# Side-chain substitutions in a minibinder against GvpU

The target is the gas vesicle accessory protein GvpU from Acetobacter, possibly a single domain of it.

Target sequence: MPEDKVFNNDEDFFLQNIVKLSNKFGVGFDITLLVSGVMVSGTLISGRDYYEGQGDVFLKLSKQEDSIEKTLGEFWKGFSAIYDAEENENITLEDVPAPAYIHLSNAQIVSGITITPQPPIAFWRGKISSVDGFFIGRVSPGAG

Starting binder sequence: MSLKLTKKIIKLAIKIKKDQLNDPEYLESVTPSTIERIKHRIKFFTKQLKKVEEKIKEEEEAQ

A model of the two together, with the target as the first chain:
């Protein structure tokens, strides 16, 4: 551990590296985040998969070529290119730019004993800097 | 990150994408452009896997 390094923010360095791994390789797992006093449970996904997936949700709702849903779908999917640099084979994981956002699929909010919504939110995004803690796995009803 | 762990992660990435292509419910939920990108990602990771395997072999031969 290099003791002469200075940390200028409260972001969880290990969580940042988990997100880098997801953004670079598209791997993920169930995770629960503590954000502003509530928990958000879901499956960690890459930023690319977030934009493509949410875009596809809009596109599948489209009933005609000039619909707002088609426009929103195309807009979301277009942003997936932000993550092209992370997938570059010539960049090591250490050289991936530090991500600012974490993305989940099938997300649910846990507040007290309430876990909502049902069905889960297809895609969710949040700031890594707003995560006060996390654990691997998701909170489920009746499991405790 | 070690080369052997990198190999395992790339193998997992490939499996995830192949499982998506074999999941009819998932395929119905996405557009053709997403399906084509998944196929491209499998091809990309397969090439990366071969490069990592070559590096592991080189390290073992250099011991």

Every structure and every effect on binding described here comes from computation, not from experiment.

## Helix 3 and the charged surface

The Val30→Gly/Arg37→His/Arg41→Lys/Gln48→Arg variant's predicted grip on the target is far looser than that of the starting binder, which remains the reference. In the reference, binder Arg37 and Arg41 form salt bridges with target Glu52 and Glu87, respectively. Binder Gln48, also in helix 3, rests against target Glu89, while loop residue Val30 only grazes the target. The variant has no reliable modelled pose, so the loss cannot be traced to any one substitution.

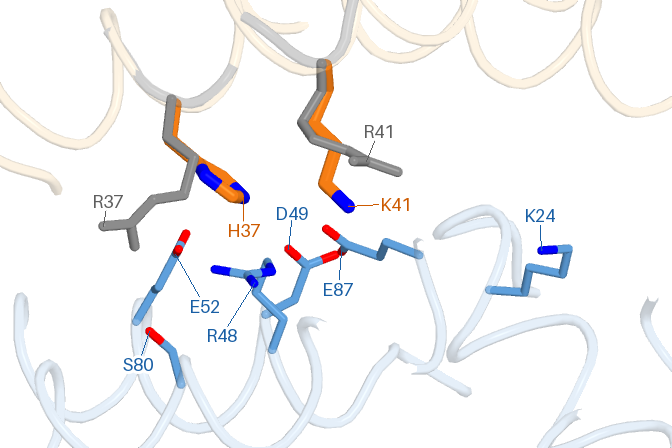
Arg41→Lys and Arg37→His are overlaid on the reference pose near target Arg48, Glu52 and Glu87, with old side chains gray, new ones orange and target residues blue. Dashes in these pictures mark polar contacts in a single prediction; the text counts only contacts that most of the models share.

The Arg37→Tyr variant shows essentially unchanged predicted binding and is not retained. Binder Arg37 pairs with target Glu52 but also lies near the like charge of target Arg48. Tyrosine gives up the salt bridge, removes the repulsion and packs against that arginine, effects that may roughly cancel.

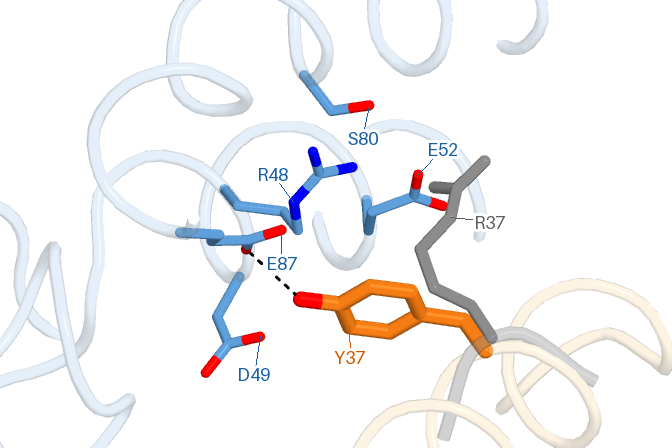
Arg37→Tyr is shown with target Arg48, Asp49, Glu52 and Glu87.

## Helix 1 beside Asp49 and the hydrophobic patch

In this binder, Lys17→Met reduces predicted binding and is set aside. The helix 1 lysine forms a salt bridge with target Asp49, whereas uncharged methionine finds no lasting partner. Binder Phe44 gains contact with target Glu87, but this apparently does not make up for the lost charge pair.

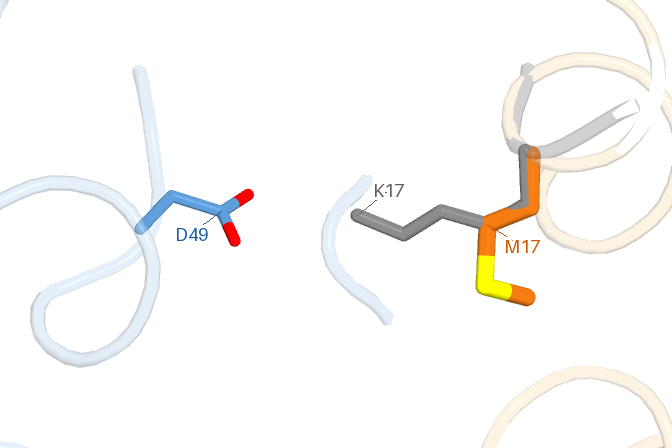
Lys17→Met is shown with target Asp49.

Lys17→Arg, when compared with the reference, produces tighter predicted binding, and this design becomes the new reference. Arginine keeps the salt bridge with target Asp49, packs against target Gly26 and donates a hydrogen bond to that residue's backbone. Binder Phe44 again gains contact with target Glu87. Since that also happens with methionine, the likelier source of the improvement is the guanidinium group, which can engage a carboxylate and a backbone carbonyl together.

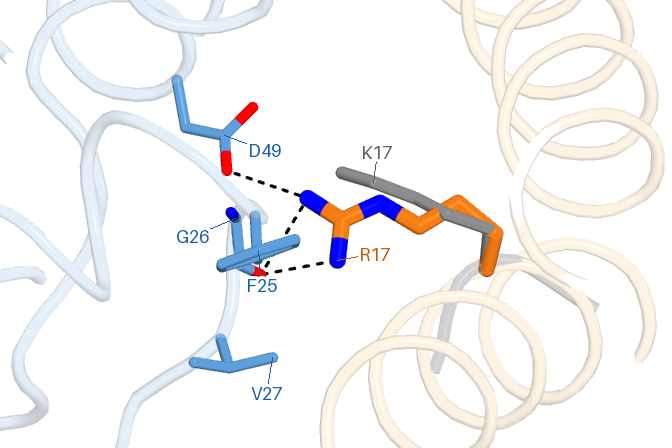
Lys17→Arg is shown with target Phe25, Gly26, Val27 and Asp49.

With Ile9→Leu, predicted target binding is diminished, and isoleucine stays. In the current reference, this helix 1 residue lies across a hydrophobic patch formed by target Leu21, Phe25 and Val27. Leucine has the same volume but branches differently, and it no longer reaches Val27. Coverage of the patch therefore seems to matter beyond hydrophobicity alone.

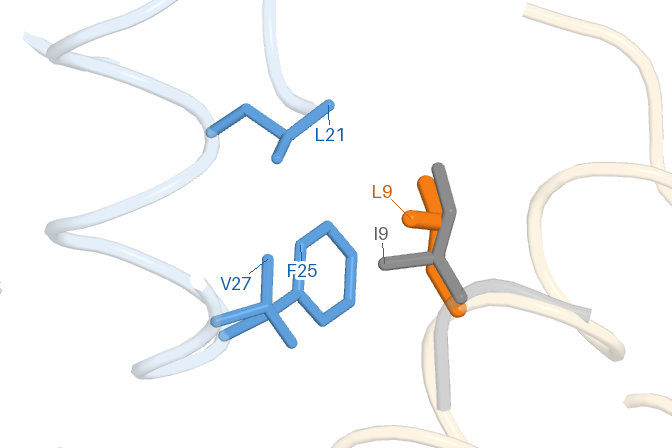
Ile9→Leu is shown with target Leu21, Phe25 and Val27.

## Polar and hydrophobic contacts of helices 1 and 3

The Thr34→His variant's grip on the target is predicted to be far looser than before, and the reference is unchanged. Near the start of helix 3, binder Thr34 hydrogen-bonds to target Asp56 and Lys77. A small hydroxyl that both donates and accepts hydrogen bonds suits these oppositely charged partners. The bulkier imidazole probably cannot fit the same arrangement, although the variant gives no dependable pose in which to check this.

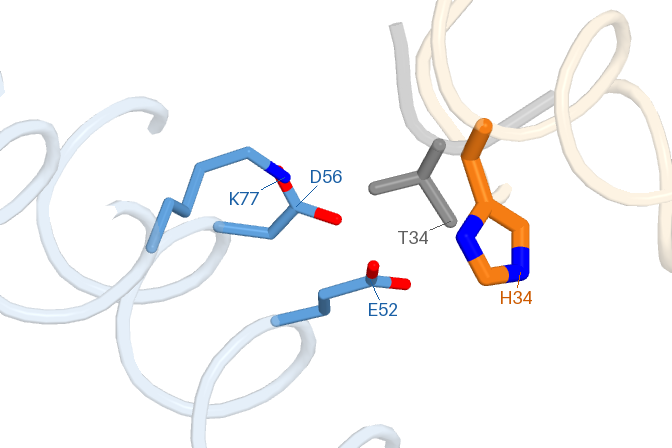
Thr34→His is shown with target Glu52, Asp56 and Lys77.

The Ile9→Tyr/Ile10→Ser/Arg37→Phe/Arg41→Gln variant shows much poorer predicted binding and is dropped. In the reference, both binder isoleucines pack against target Phe25, Arg37 pairs with target Glu52, and Arg41 pairs with target Asp49 and Glu87. The substitutions bring hydroxyl groups to the hydrophobic patch and remove positive charge from helix 3. Either could be costly, but the variant's placement is too uncertain to tell.

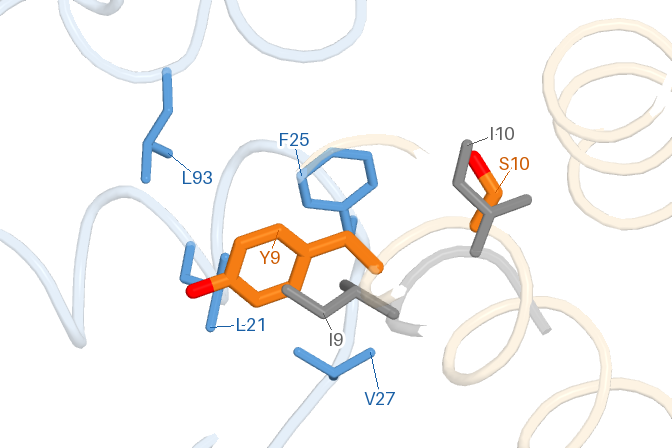
Ile9→Tyr and Ile10→Ser are overlaid on the reference pose near target Leu21, Phe25, Val27 and Leu93.

In this binder, Gln48→Glu does not appreciably alter predicted binding, and glutamine is kept. The helix 3 glutamine packs against target Glu89, and its replacement puts a negative charge near that same carboxylate. The lack of a clear penalty suggests that this contact with a target loop contributes little.

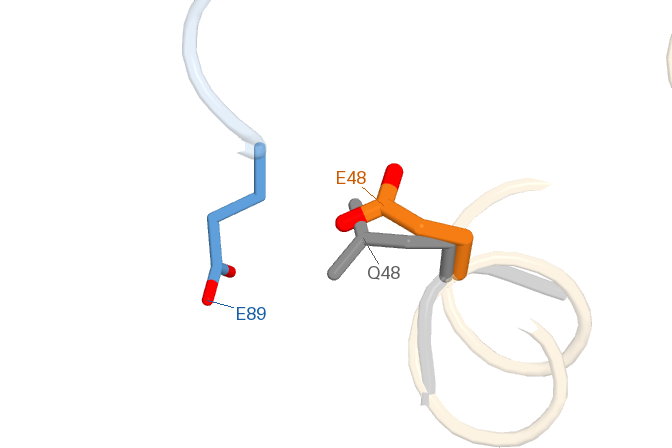
Gln48→Glu is shown with target Glu89.

Ile10→Val/Ala13→Gly/Glu28→Tyr/Arg41→Asp produces far looser predicted binding than the reference and is not carried forward. Binder Ile10 and Ala13 both contact target Phe25, and the backbone of binder Glu28, in helix 2, hydrogen-bonds to target Lys60. Smaller side chains may leave Phe25 less covered, and glycine tends to destabilize helices. Aspartate also reverses a charge that pairs with target Asp49 and Glu87. With no trustworthy pose, these explanations remain inseparable.

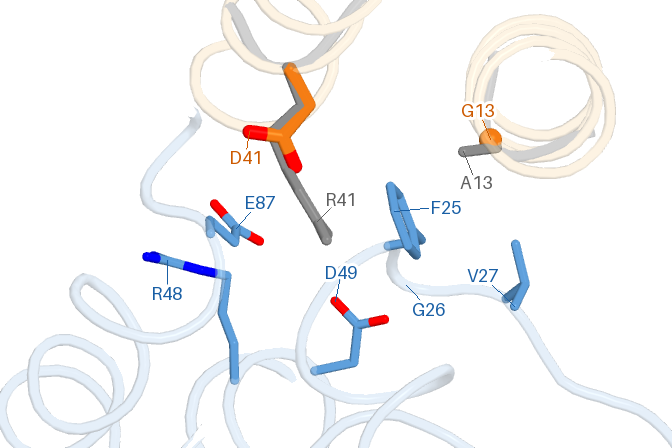
Arg41→Asp and Ala13→Gly are overlaid on the reference pose near target Phe25, Arg48, Asp49 and Glu87.

## Helix 2 and the neighboring contacts

With Ile16→Phe/Arg17→Tyr/Glu28→Arg/Ser29→Arg, predicted target binding is greatly diminished, so the reference stands. Binder Phe16 contacts target Gly28 and Thr43 instead of Val27. Binder Tyr17 still touches target Gly26 and hydrogen-bonds to Asp49, but cannot form a salt bridge. In helix 2, Arg28 only brushes target Lys60, while Arg29 reaches target Asn106 and Ala122.

Elsewhere in this design, binder Val30 gains packing on target Asp56, binder Ile9 and Leu12 lose target Val27, and binder Thr31 loses its hydrogen bond to target Lys77. The new contacts appear to come at the expense of more useful ones, although no single substitution can be blamed.

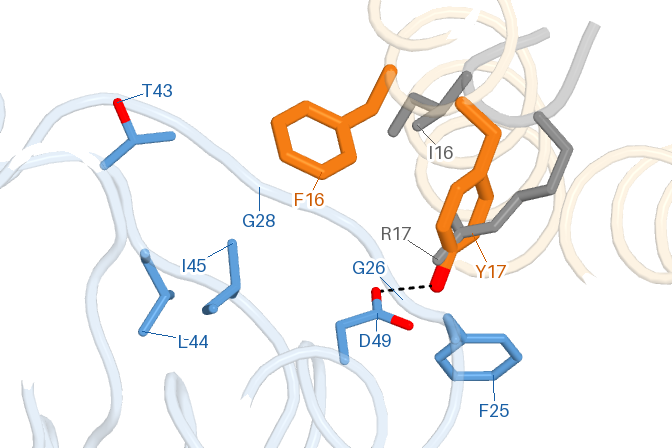
Arg17→Tyr and Ile16→Phe are shown with target Gly26, Gly28, Thr43 and Asp49.

The Met1→Ile/Val30→Ile/Arg37→Tyr/Gln48→Glu variant's predicted grip is about as tight as before, and it is not adopted. Binder Tyr37 trades the salt bridge with target Glu52 for a hydrogen bond to target Glu87, against which binder Arg41 now also packs. Binder Ile30 keeps the backbone hydrogen bond to target Lys60, and Glu48 makes no persistent contact. At the binder's N-terminus, isoleucine retains methionine's contact with target Leu93 but not with Leu21 or Phe25. Binder Ile9 also loses target Val27, and Arg17 loses target Gly26. Gains and losses may offset each other.

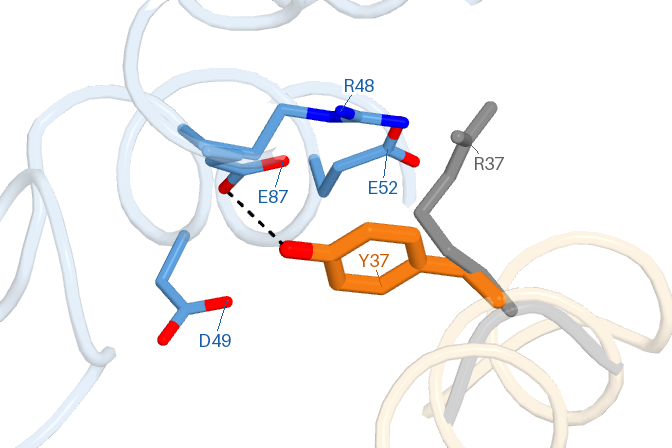
Arg37→Tyr is shown with target Arg48, Asp49, Glu52 and Glu87.

## Around Phe25, Val27 and Ile91

The Leu12→Lys variant shows poorer predicted binding and is set aside. Both side chains pack from helix 1 against target Val27, but lysine brings a charge to a nonpolar surface, where shedding water is probably costly. Binder Thr31 also loses its hydrogen bond to target Lys77, a distant change that the local contacts do not explain.

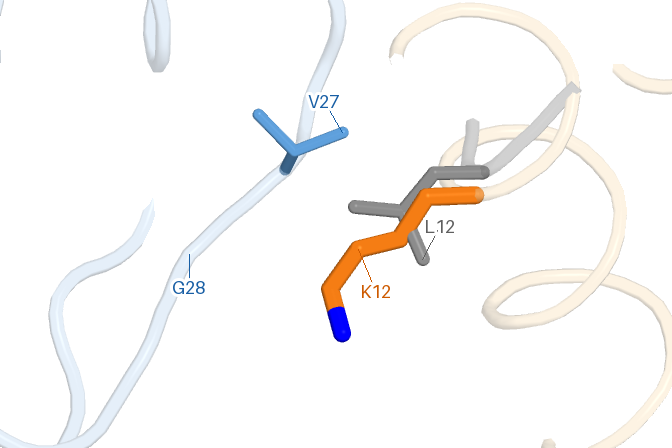
Leu12→Lys is shown with target Val27 and Gly28.

In this binder, Ile9→Phe/Ile16→Val/Gln20→Arg/Phe44→Trp boosts predicted binding, and the design becomes the reference. Binder Phe9 spans target Leu21, Phe25 and Val27, as isoleucine does, but with a broader aromatic surface. The smaller Val16 only skims the target's Gly26–Val27 loop. Binder Arg20 forms a salt bridge with target Asp49 from a helix 1 position that previously had no stable contact. In helix 3, Trp44 stays on target Glu87 and exchanges Glu89 for the hydrophobic Ile91.

Neighboring binder residues adjust: Ile10 moves from target Phe25 to Ile91, and Arg17 leaves target Gly26 to hydrogen-bond with the Phe25 backbone. The new charge pair and wider nonpolar packing are plausible contributors, but the gain belongs to the substitutions as a group.

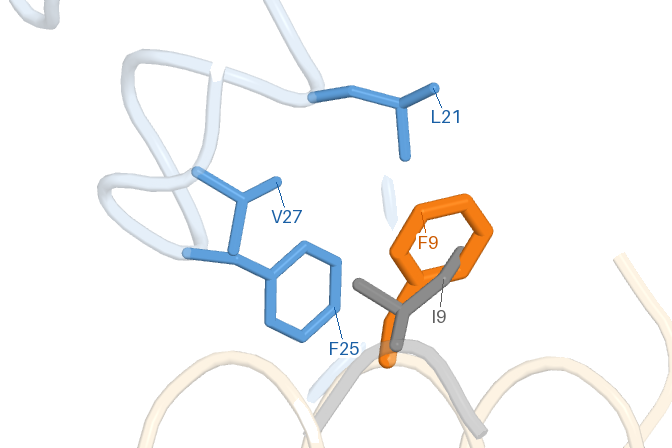
Ile9→Phe is shown with target Leu21, Phe25 and Val27.

Ala13→Ile/Thr34→Leu/Arg37→Trp/Lys51→Tyr produces far looser predicted binding than the new reference and is discarded. In that reference, binder Ala13 sits against target Phe25, Arg37 lies near target Arg48, and Lys51 has no consistent partner. Larger side chains may crowd the interface, and leucine cannot make the hydrogen bonds from binder Thr34 to target Asp56 and Lys77. The result agrees with the sensitivity of position 34 to histidine, but no credible pose emerges and the cause is not isolated.

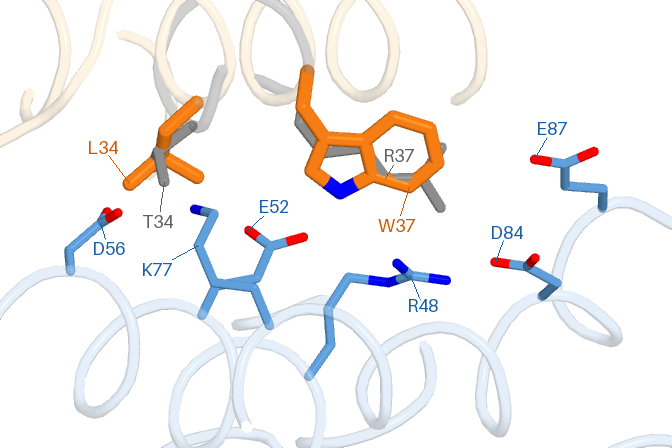
Arg37→Trp and Thr34→Leu are overlaid on the reference pose near target Arg48, Glu52, Asp56 and Lys77.

With Met1→Val/Thr6→Phe/Ser29→Tyr/Val52→Tyr, predicted target binding is diminished, and the reference is kept. Binder Val1 loses methionine's packing against target Leu21 and Phe25. Binder Phe6 contacts target Thr92 and Leu93 instead of Ile91, which the previously unengaged position 52 now reaches with tyrosine. Binder Tyr29, like serine, makes only glancing contact. Binder Arg37 gains packing on target Glu52, but Phe9 loses target Val27 and Glu28 loses its backbone bond to target Lys60. The added peripheral packing seems not to repay these losses.

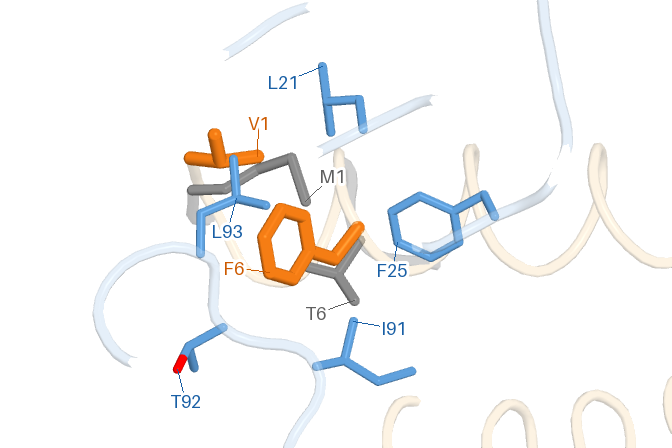
Thr6→Phe and Met1→Val are shown with target Leu21, Phe25, Ile91, Thr92 and Leu93.

## The two ends of helix 3

The Glu58→Ala variant's predicted grip is essentially no tighter or looser than before, and glutamate stays. Neither side chain makes sustained target contact from this position near the binder's C-terminus, which probably explains the indifference.

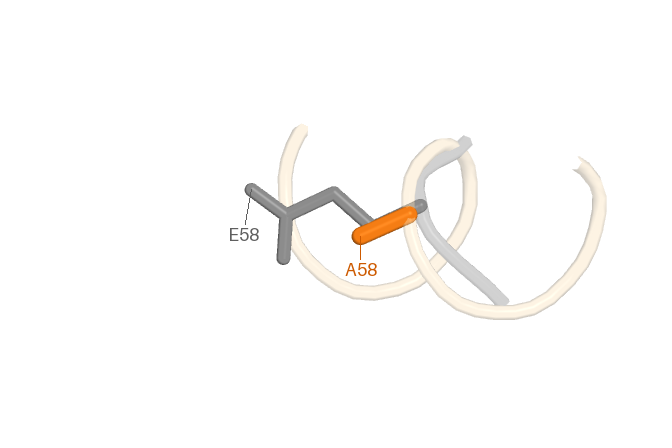
Glu58→Ala is shown with no target residue close enough to draw.

The Glu54→Ala variant shows about the same predicted binding and is not retained. This binder position, one helical turn earlier, also engages the target with neither side chain, so its charge appears to matter little.

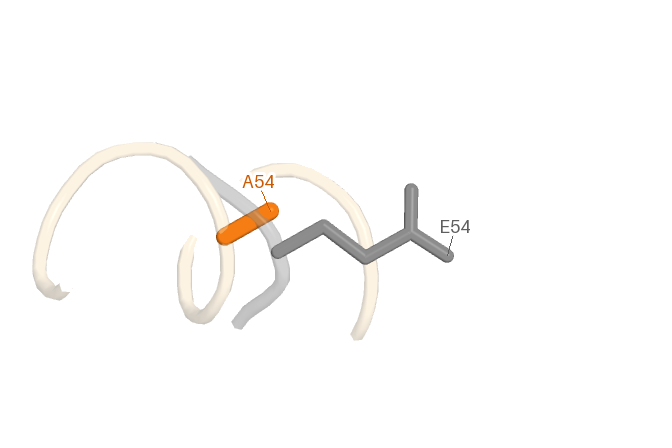
Glu54→Ala is shown with no target residue near enough to appear.

In this binder, Thr34→Asp reduces predicted binding, and threonine is kept. Aspartate forms a salt bridge with target Lys77, but gives up the hydrogen bond to target Asp56 and sits close to the negative charges of both that residue and Glu52. Although binder Arg37 gains packing on target Glu52, the adjacent binder loop loses hydrogen bonds from Val30 to target Lys60 and from Thr31 to target Asp56. Together with the histidine result, this suggests that the site prefers a small, neutral hydroxyl.

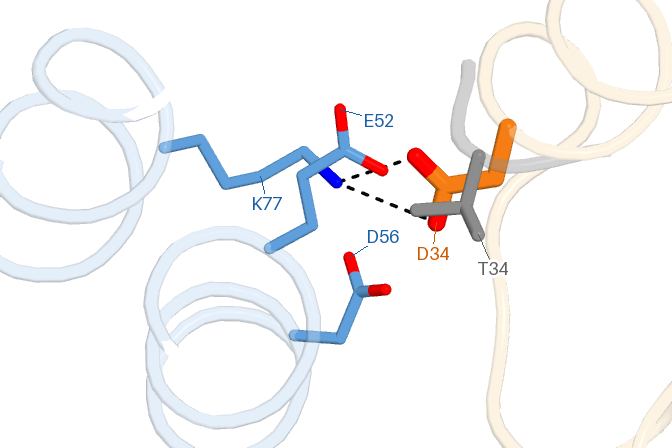
Thr34→Asp is shown with target Glu52, Asp56 and Lys77.

## The resulting interface

The best design combines Lys17→Arg with Ile9→Phe/Ile16→Val/Gln20→Arg/Phe44→Trp. It is predicted to bind far better than the starting binder, and its interface is modelled with confidence.

Final binder sequence: MSLKLTKKFIKLAIKVRKDRLNDPEYLESVTPSTIERIKHRIKWFTKQLKKVEEKIKEEEEAQ

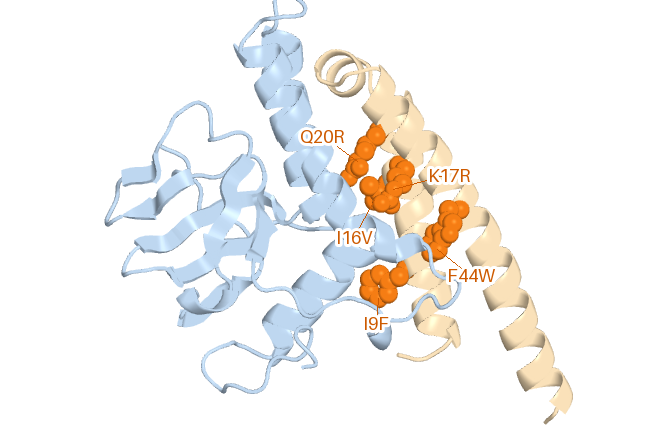
The final complex is shown with the target pale blue, the binder pale orange and the side chains that differ from the start as orange spheres.

The predictions favor broad nonpolar coverage of target Leu21, Phe25 and Val27, supplied by binder Met1, Phe9, Leu12, Ala13 and Phe45. Isoleucine or phenylalanine at position 9 spans this patch, whereas leucine falls short, and lysine at position 12 is unfavorable. Binder Thr6, Ile10, Trp44 and Gln48 extend the packing to target Ile91.

Near target Asp49 and the Phe25–Gly26 backbone, the predictions favor positively charged hydrogen-bond donors. Arginine outperforms lysine at binder position 17, while methionine does worse. Arg20 supplies the salt bridge in the final design, though its benefit, like those of Phe9 and Trp44, is not tested alone.

Target Asp56 and Lys77 appear best served by the small hydroxyl side chains of binder Thr31, Ser33 and Thr34, with the backbone of binder Glu28 and Val30 holding target Lys60. Bulk or negative charge at position 34 is to be avoided. Tyrosine at 37, glutamate at 48 and alanine at 54 or 58 are tolerated without predicted gain, and new peripheral contacts seem unhelpful when they displace those on the hydrophobic patch or around this polar site.